Designing a nanobody against Septum-promoting GTP-binding protein 1

The target is Septum-promoting GTP-binding protein 1: MIVGDEKRSKDHIPIACKDAVAILFMFDLTSRSTLNSVFGWYSQARKWNKTAIPILIGTKFDDFVRLPPNLQWTIVTQARAYAKVMKASLFFSSATHNINVNKIFKFILAKLFNLPWKIDRNLTLGEPIIDYDS

The starting nanobody, numbered sequentially like the target: QVQLQESGGGLVQPGGSLRLSCIASGRTSSILSIGWFRQVPGKERTFVSGIEWDSGDTYYVNSVKGRFTISRDRAKNTVYLQMNSLKPEDTAVYYCAAQILPNFALYWGQGTQVTVSS

Predicted starting complex, target first:
């Protein structure tokens, strides 16, 4: 299940969430308002599904690296703070440049099937972030 | 509500070292992270280095990696920036800033001058 579409009716979240095994919370890395919106959607989704694997995904990484470094740092630390509260793994990604897309799917499969997970965290500013609790 | 005081700036020759300190006071329980920024006259403040308060994870811009080290002492509510191998382009006013929950807003110190010149 993917969450981050601001056009969806709030009435659809309970129905879409109830049987999901994983929920992808997606936001635009260049827009802090989308990050705040995703955190609101997490609160609503957890009312209806307490067991799905939560994954927080920052999109448009290629645009993000062009932001001033001070804004990059504040978005990274805010996203990591939200992921910690959500107990979610955090990935920065770009679909158009295939950044971390395969790693997100490998992570979901590993968690769903209890497979070993071997990809290290990446917390380097300017690189696509991978953060998780084990 | 949080107050930050920098110290440790000064005049140093190229290749030299300085250690900056940033002491936080007031409502320090809501601090998420503390960072160092610098400003050259006529330019905007730019990020230099940051540290997350609870985890200790650190961040650096590429131009200072390997030369600057950020650290924290949680008992003293203090963040340090050890600046080694200083270059003339490191000359700036250095500010610390705290990112504060719940709004993630930045609160700034008053700044300390660092001058690297022969």
């Amino acid at each position: 299940m993917i969450v981050g579409d601001e056009k969806r009716s709030k009435d659809h979240i309970p129905i879409a969430c109830k049987d999901a095994v994983a929920i992808l919370f997606m936001f635009d890395l260049t827009s802090r308002s989308t990050l705040n919106s995703v955190f609101g959607w997490y609160s609503q989704a957890r009312k209806w599904n307490k067991t799905a694997i939560p994954i927080l995904i920052g999109t448009k990484f290629d645009d993000f690296v062009r932001l001033p470094p001070n804004l990059q740092w504040t978005i990274v630390t805010q996203a990591r703070a939200y992921a910690k509260v959500m107990k979610a793994s955090l990935f920065f990604s770009s679909a158009t440049h295939n950044i971390n897309v395969n790693k997100i799917f490998k992570f979901i499969l590993a968690k769903l099937f209890n497979l070993p997970w071997k990809i290290d965290r990446n917390l380097t500013l300017g690189e696509p972030i991978i953060d998780y609790d084990s | 509500q949080v107050q930050l005081q920098e110290s440790g700036g000064g005049l140093v020759q190229p290749g030299g070292s300085l250690r900056l300190s940033c002491i936080a006071s007031g409502r320090t329980s809501s601090i998420l992270s503390i960072g160092w920024f610098r400003q050259v006259p006529g330019k905007e403040r730019t990020f230099v280095s940051g540290i997350e308060w609870d985890s200790g994870d650190t961040y650096y811009v590429n131009s200072v990696k390997g030369r600057f080290t950020i650290s924290r002492d949680r008992a003293k509510n203090t963040v340090y920036l050890q600046m080694n191998s200083l270059k003339p382009e490191d000359t700036a006013v250095y500010y610390c800033a705290a990112q504060i929950l719940p709004n993630f807003a930045l609160y700034w110190g008053q700044g300390t001058q660092v001058t690297v010149s022969s």

All structures and effects on binding described here come from computation, not experiment.

What does E52F/A105K do to the binder? E52 in CDR2 forms a salt bridge with target R80, while A105 in CDR3 has no lasting contact.

Prediction: The pair is expected to reduce affinity, and no reliable binding geometry emerges. Phenylalanine cannot pair with arginine's charge as glutamate does, although the added lysine may also matter.

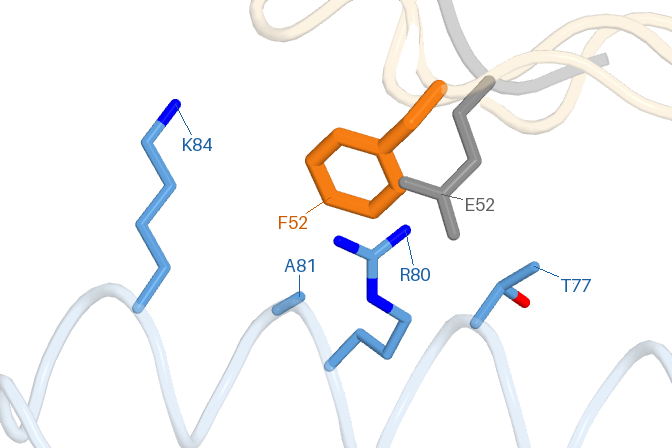
E52F near target T77, R80, A81 and K84, with the old side chain gray, the new one orange and target residues blue. Each close-up shows one of several predicted models, with close polar atoms joined by dashes; the text follows the consensus of the predictions, so the two can differ.

How does Y59S/F104A fare? Y59 in CDR2 lies against target W73, V76 and T77 and hydrogen-bonds to R80. F104 in CDR3 covers target Q78, A81 and Y82.

Prediction: The candidate underperforms badly in silico and cannot be placed with confidence. Removing both rings probably strips away too much packing surface.

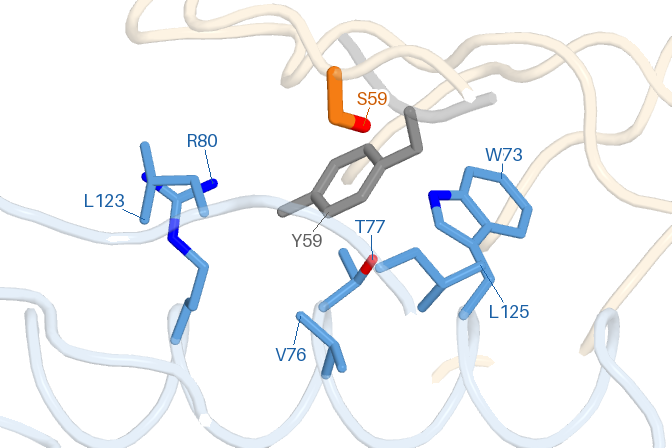
Y59S with target W73, V76, T77, R80, L123 and L125.

What about I34F/I51V? These isoleucines, in CDR1 and CDR2 respectively, only graze target W73.

Prediction: The modelled interface is about as good as before. F34 remains marginal, V51 has no regular contact, and binder S33 slips off W73. Neither position seems to contribute much directly, and the starting design remains the running best.

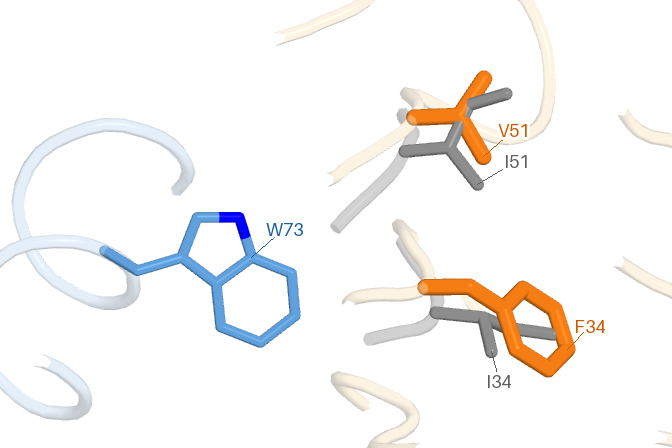
I34F and I51V beside target W73.

What follows from L32E/E52D? L32 in CDR1 rests on target T77, and E52 pairs with R80.

Prediction: The modelled interface improves, making this the running best. D52 keeps the salt bridge, while E32 just brushes target A81. Binder F37 gains target P69, Y60 forms a backbone hydrogen bond with L125, and N62 bonds to E127, though F104 leaves Y82. The binder may be seated slightly differently, but neither replacement can be credited alone.

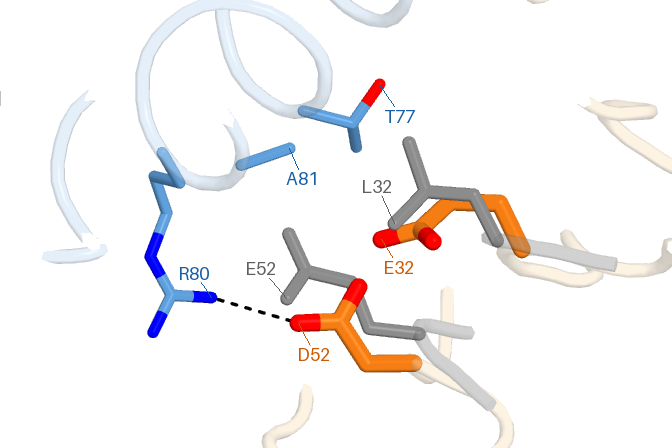
E52D and L32E with target T77, R80 and A81.

What happens with F104S alone? The phenylalanine now lies across target T77, Q78 and A81.

Prediction: This is expected to reduce affinity sharply, and the binder finds no convincing placement. A small polar serine presumably cannot cover the stretch of helix that the ring did.

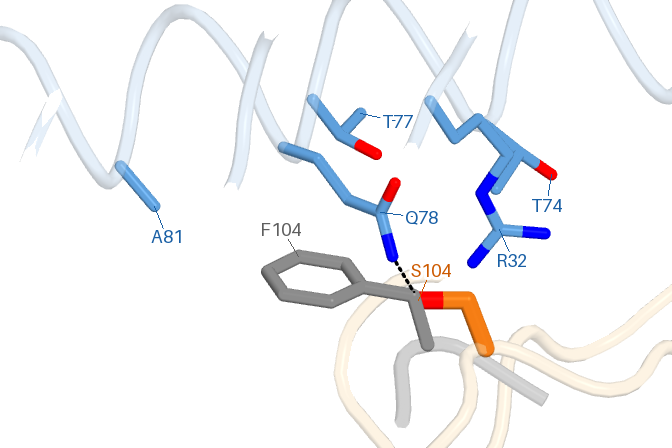
F104S with target R32, T74, T77, Q78 and A81.

How does S33Y/Y59R compare with the running best? S33 in CDR1 touches target W73, while Y59 meets V76, T77 and R80, hydrogen-bonding to the last.

Prediction: It underperforms by a wide margin in silico, with no dependable model of the complex. Tyrosine may crowd W73, and arginine would bring positive charge close to target R80. Either could be responsible.

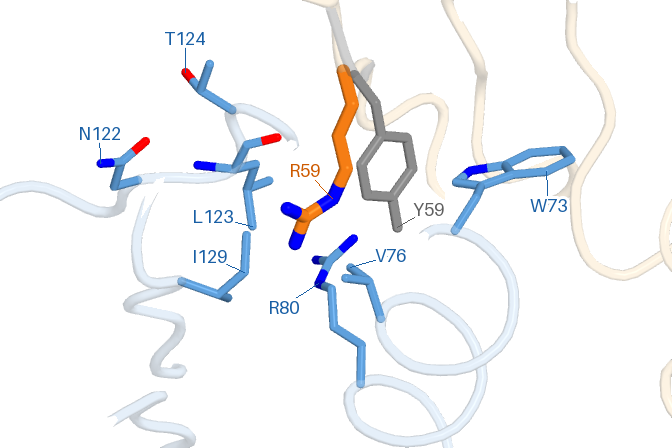
Y59R, laid onto the earlier design's pose, with target W73, V76, R80, L123 and T124.

What comes of F104V/L106F in CDR3? F104 contacts target T77, Q78 and A81, and L106 sits against N70 and W73.

Prediction: The modelled interface deteriorates severely, leaving the binder's position uncertain. Valine probably reaches too little of the helix, and a ring at 106 evidently does not compensate.

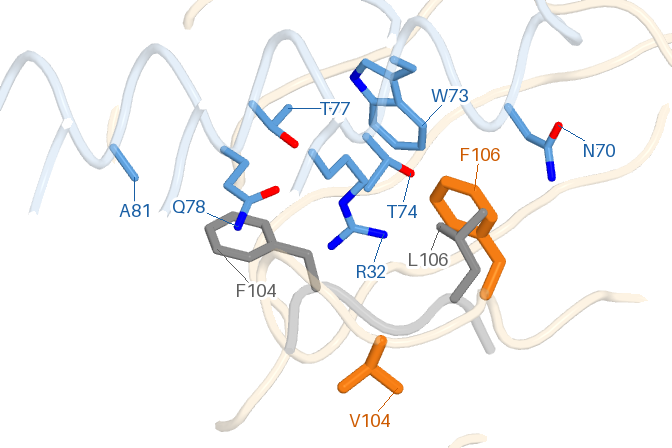
L106F and F104V with target N70, W73, T74, T77, Q78 and A81.

What does Y59L do? The tyrosine packs against target V76, T77 and R80 and offers R80 a hydrogen bond.

Prediction: Y59L is expected to enhance affinity and joins the running best. Leucine keeps V76 and reaches the target loop at L123, T124 and L125. Binder S55 and D57 engage target K84, and E32 meets T77, while the D52–R80 and D57–R121 salt bridges and the N62–E127 bond disappear. A compact nonpolar side chain seems to suit this greasy patch better than a long ring with a hydroxyl.

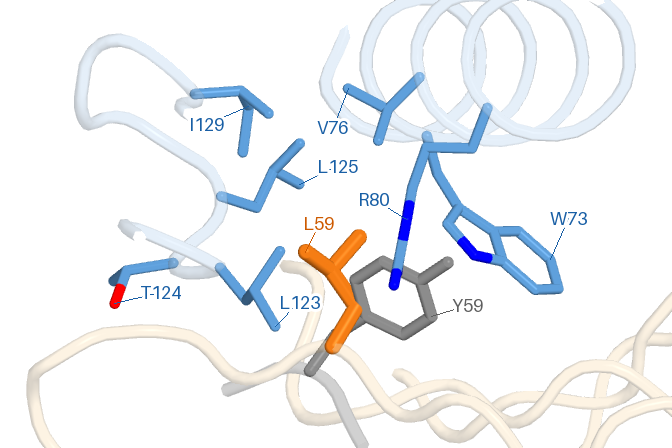
Y59L with target W73, V76, R80, L123, T124 and L125.

What is the effect of E32S/G35I in CDR1? E32 leans on target T77, and G35 is only just in reach of W73.

Prediction: The candidate underperforms heavily in silico and yields no trustworthy complex. Glycine has no side chain, so isoleucine may fill space that W73 needs, although the effect of E32S cannot be separated out.

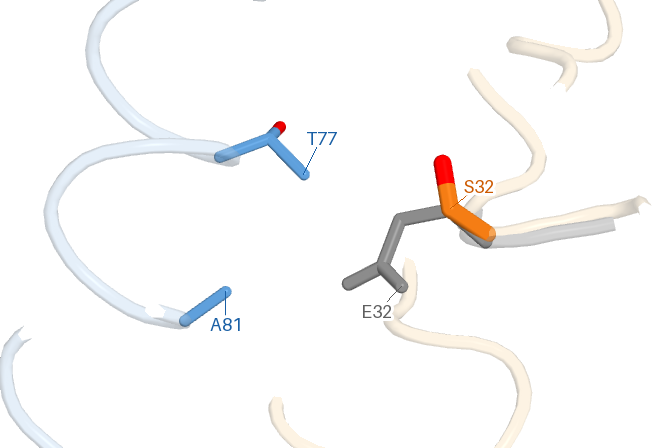
E32S, laid onto the earlier design's pose, with target T77 and A81.

Where does S33T/L106V lead? S33 contacts target W73, and L106 contacts both N70 and W73.

Prediction: The modelled interface deteriorates. T33 shifts to target T77, and V106 keeps W73 but loses N70. Binder E32 and F104 both leave T77, although A97 gains W73. The shorter valine and branched threonine may together loosen the fit along the helix.

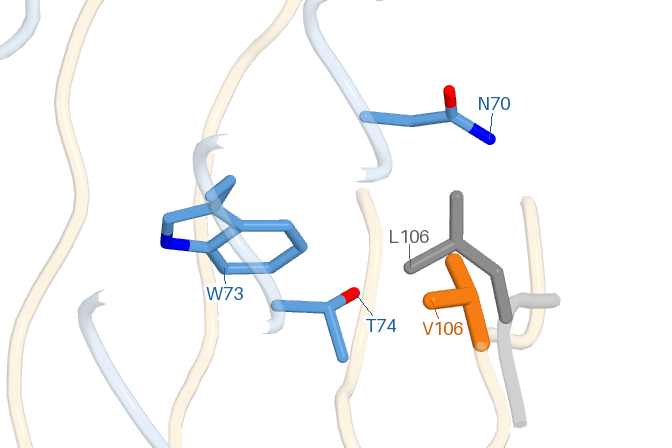
L106V with target N70, W73 and T74.

And G35L by itself? The glycine lies at the very edge of contact with target W73.

Prediction: A large loss of affinity is expected, and no credible arrangement is found. Taken with the G35I candidate, this suggests that bulk here obstructs W73 or disturbs the nanobody's fold. A residue with almost no contact can still matter by leaving room.

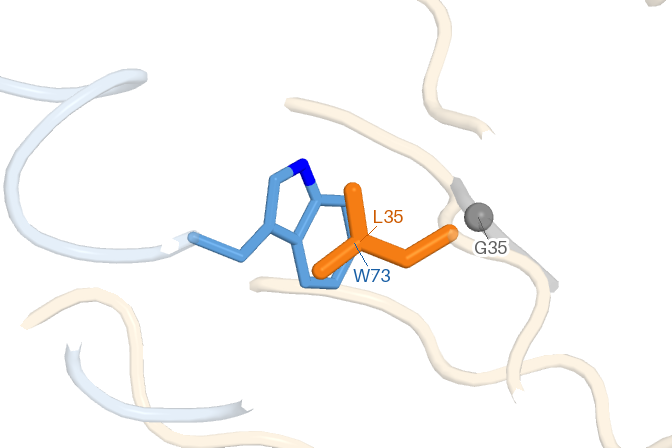
G35L, laid onto the earlier design's pose, beside target W73.

What does S33N change? The serine sits against target W73.

Prediction: S33N underperforms in silico. Asparagine touches both W73 and T77, but binder E32 loses T77, L59 loses V76, and the T58 backbone no longer bonds to R80. The local gain appears to cost good contacts elsewhere.

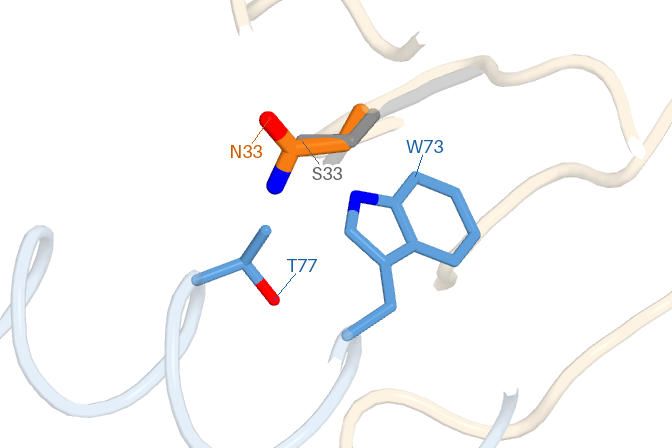
S33N with target W73 and T77.

How does E32A/S33G turn out? E32 rests on target T77, and S33 on W73.

Prediction: Expected affinity is essentially unchanged, and the running best stands. A32 has no persistent contact and G33 hardly reaches W73. Binder D52 and S55 let go of target K84 and Q99 loses its bond to T74, while D57 settles against R80 but nears the like-charged D131. The contacts do not explain why these losses cost so little.

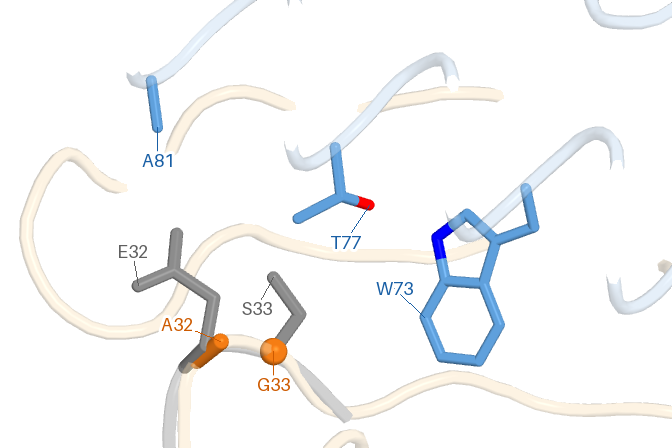
S33G and E32A with target W73, T77 and A81.

What results from S33D/F104W? S33 touches target W73, and F104 now lies over T74, T77 and Q78.

Prediction: This candidate outperforms the running best in silico and takes its place. D33 contacts W73 and T77, while W104 covers T74 and Q78. Binder A97 gains W73, Q99 moves its packing from T77 to T74, and E32 leaves T77. The broader ring may cover the helix better. Since the similarly sized asparagine did poorly at 33, any benefit there might come from charge, but neither replacement is tested alone.

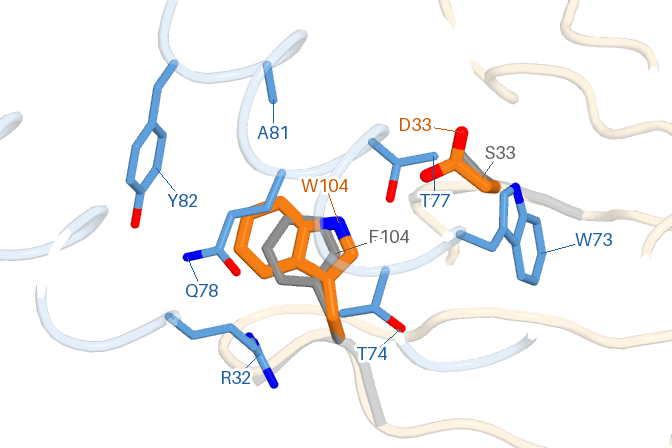
F104W and S33D with target R32, W73, T74, T77, Q78 and A81.

What about L59Y/W104L? L59 nestles against target V76 and L123, and W104 against T74 and Q78.

Prediction: The modelled interface deteriorates markedly. Y59 keeps its predecessor's partners and regains the R80 hydrogen bond, while L104 touches T74, T77 and Q78. Binder D52 and D57 recover salt bridges to target R80 and R121 respectively, but S55 and D57 lose K84, and A97 loses W73. The drop fits the earlier preference for leucine at 59, and leucine may also be a poor substitute for a flat ring at 104.

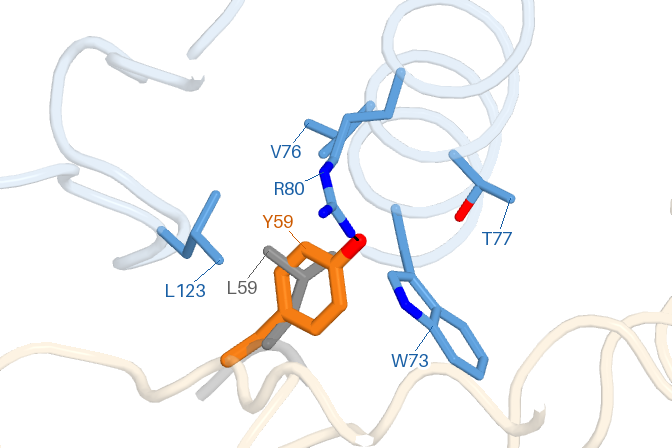
L59Y with target W73, V76, T77, R80 and L123.

How does I34V/W104V perform? I34 skims target W73, while W104 lies on T74 and Q78.

Prediction: The pair is expected to reduce affinity greatly. V34 stays peripheral, but V104 makes no sustained contact. Binder F37 loses target P69, and the N103 backbone loses its bond to R32. Shrinking 104 is the likelier cause.

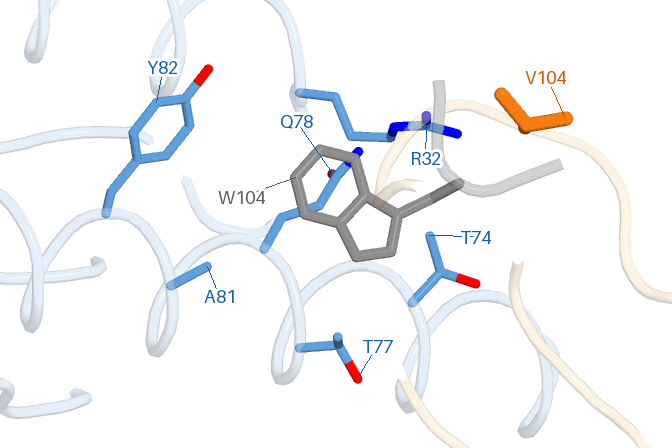
W104V with target R32, T74, T77, Q78, A81 and Y82.

What happens with I34V/T58P? I34 is again barely in contact with target W73, and the backbone of T58 in CDR2 hydrogen-bonds to R80.

Prediction: The candidate roughly matches the running best in silico and is not kept. V34 still grazes W73, and P58 only brushes L123. Binder S55 and D57 lose target K84, but D57 pairs with R121, perhaps compensating. Tolerance of I34V here further implicates W104V in the previous candidate's decline.

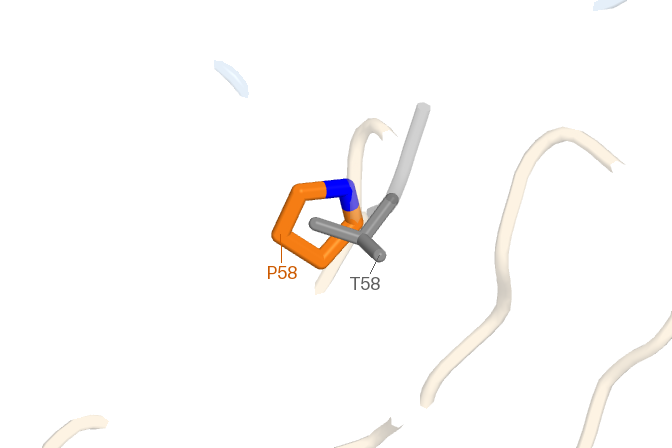
T58P, with no target residue close enough to be drawn.

The best design overall carries L32E/S33D/E52D/Y59L/F104W. It far outperforms the starting design in silico, and its predicted interface is of moderate confidence.

Its sequence is: QVQLQESGGGLVQPGGSLRLSCIASGRTSSIEDIGWFRQVPGKERTFVSGIDWDSGDTLYVNSVKGRFTISRDRAKNTVYLQMNSLKPEDTAVYYCAAQILPNWALYWGQGTQVTVSS

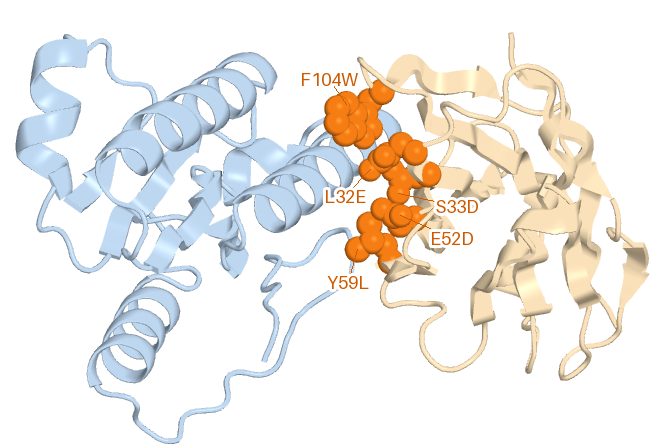
The final complex, with the target pale blue, the binder pale orange and side chains that differ from the start as orange spheres.

The predictions favor a binder that surrounds target W73 and its helix with mostly nonpolar side chains, here F37, F47, A97 and L106, while Q99 hydrogen-bonds to T74 and T77. They favor a large aromatic at binder 104 over target T74 and Q78, and leucine at 59 against V76 and L123, beside the backbone bond from binder Y60 to target L125. Acidic residues at binder 52 and 57, supported by S55, complement target R80 and K84. Aspartate at 33 is part of the best combination, while 32 and 34 appear more forgiving.

The predictions disfavor bulk at binder 35, small or aliphatic side chains at 104, and asparagine at 33. With less certainty, because these come only in pairs, they also argue against losing the acid at 52, placing serine or arginine at 59, placing tyrosine or threonine at 33, and swapping L106 for valine or phenylalanine.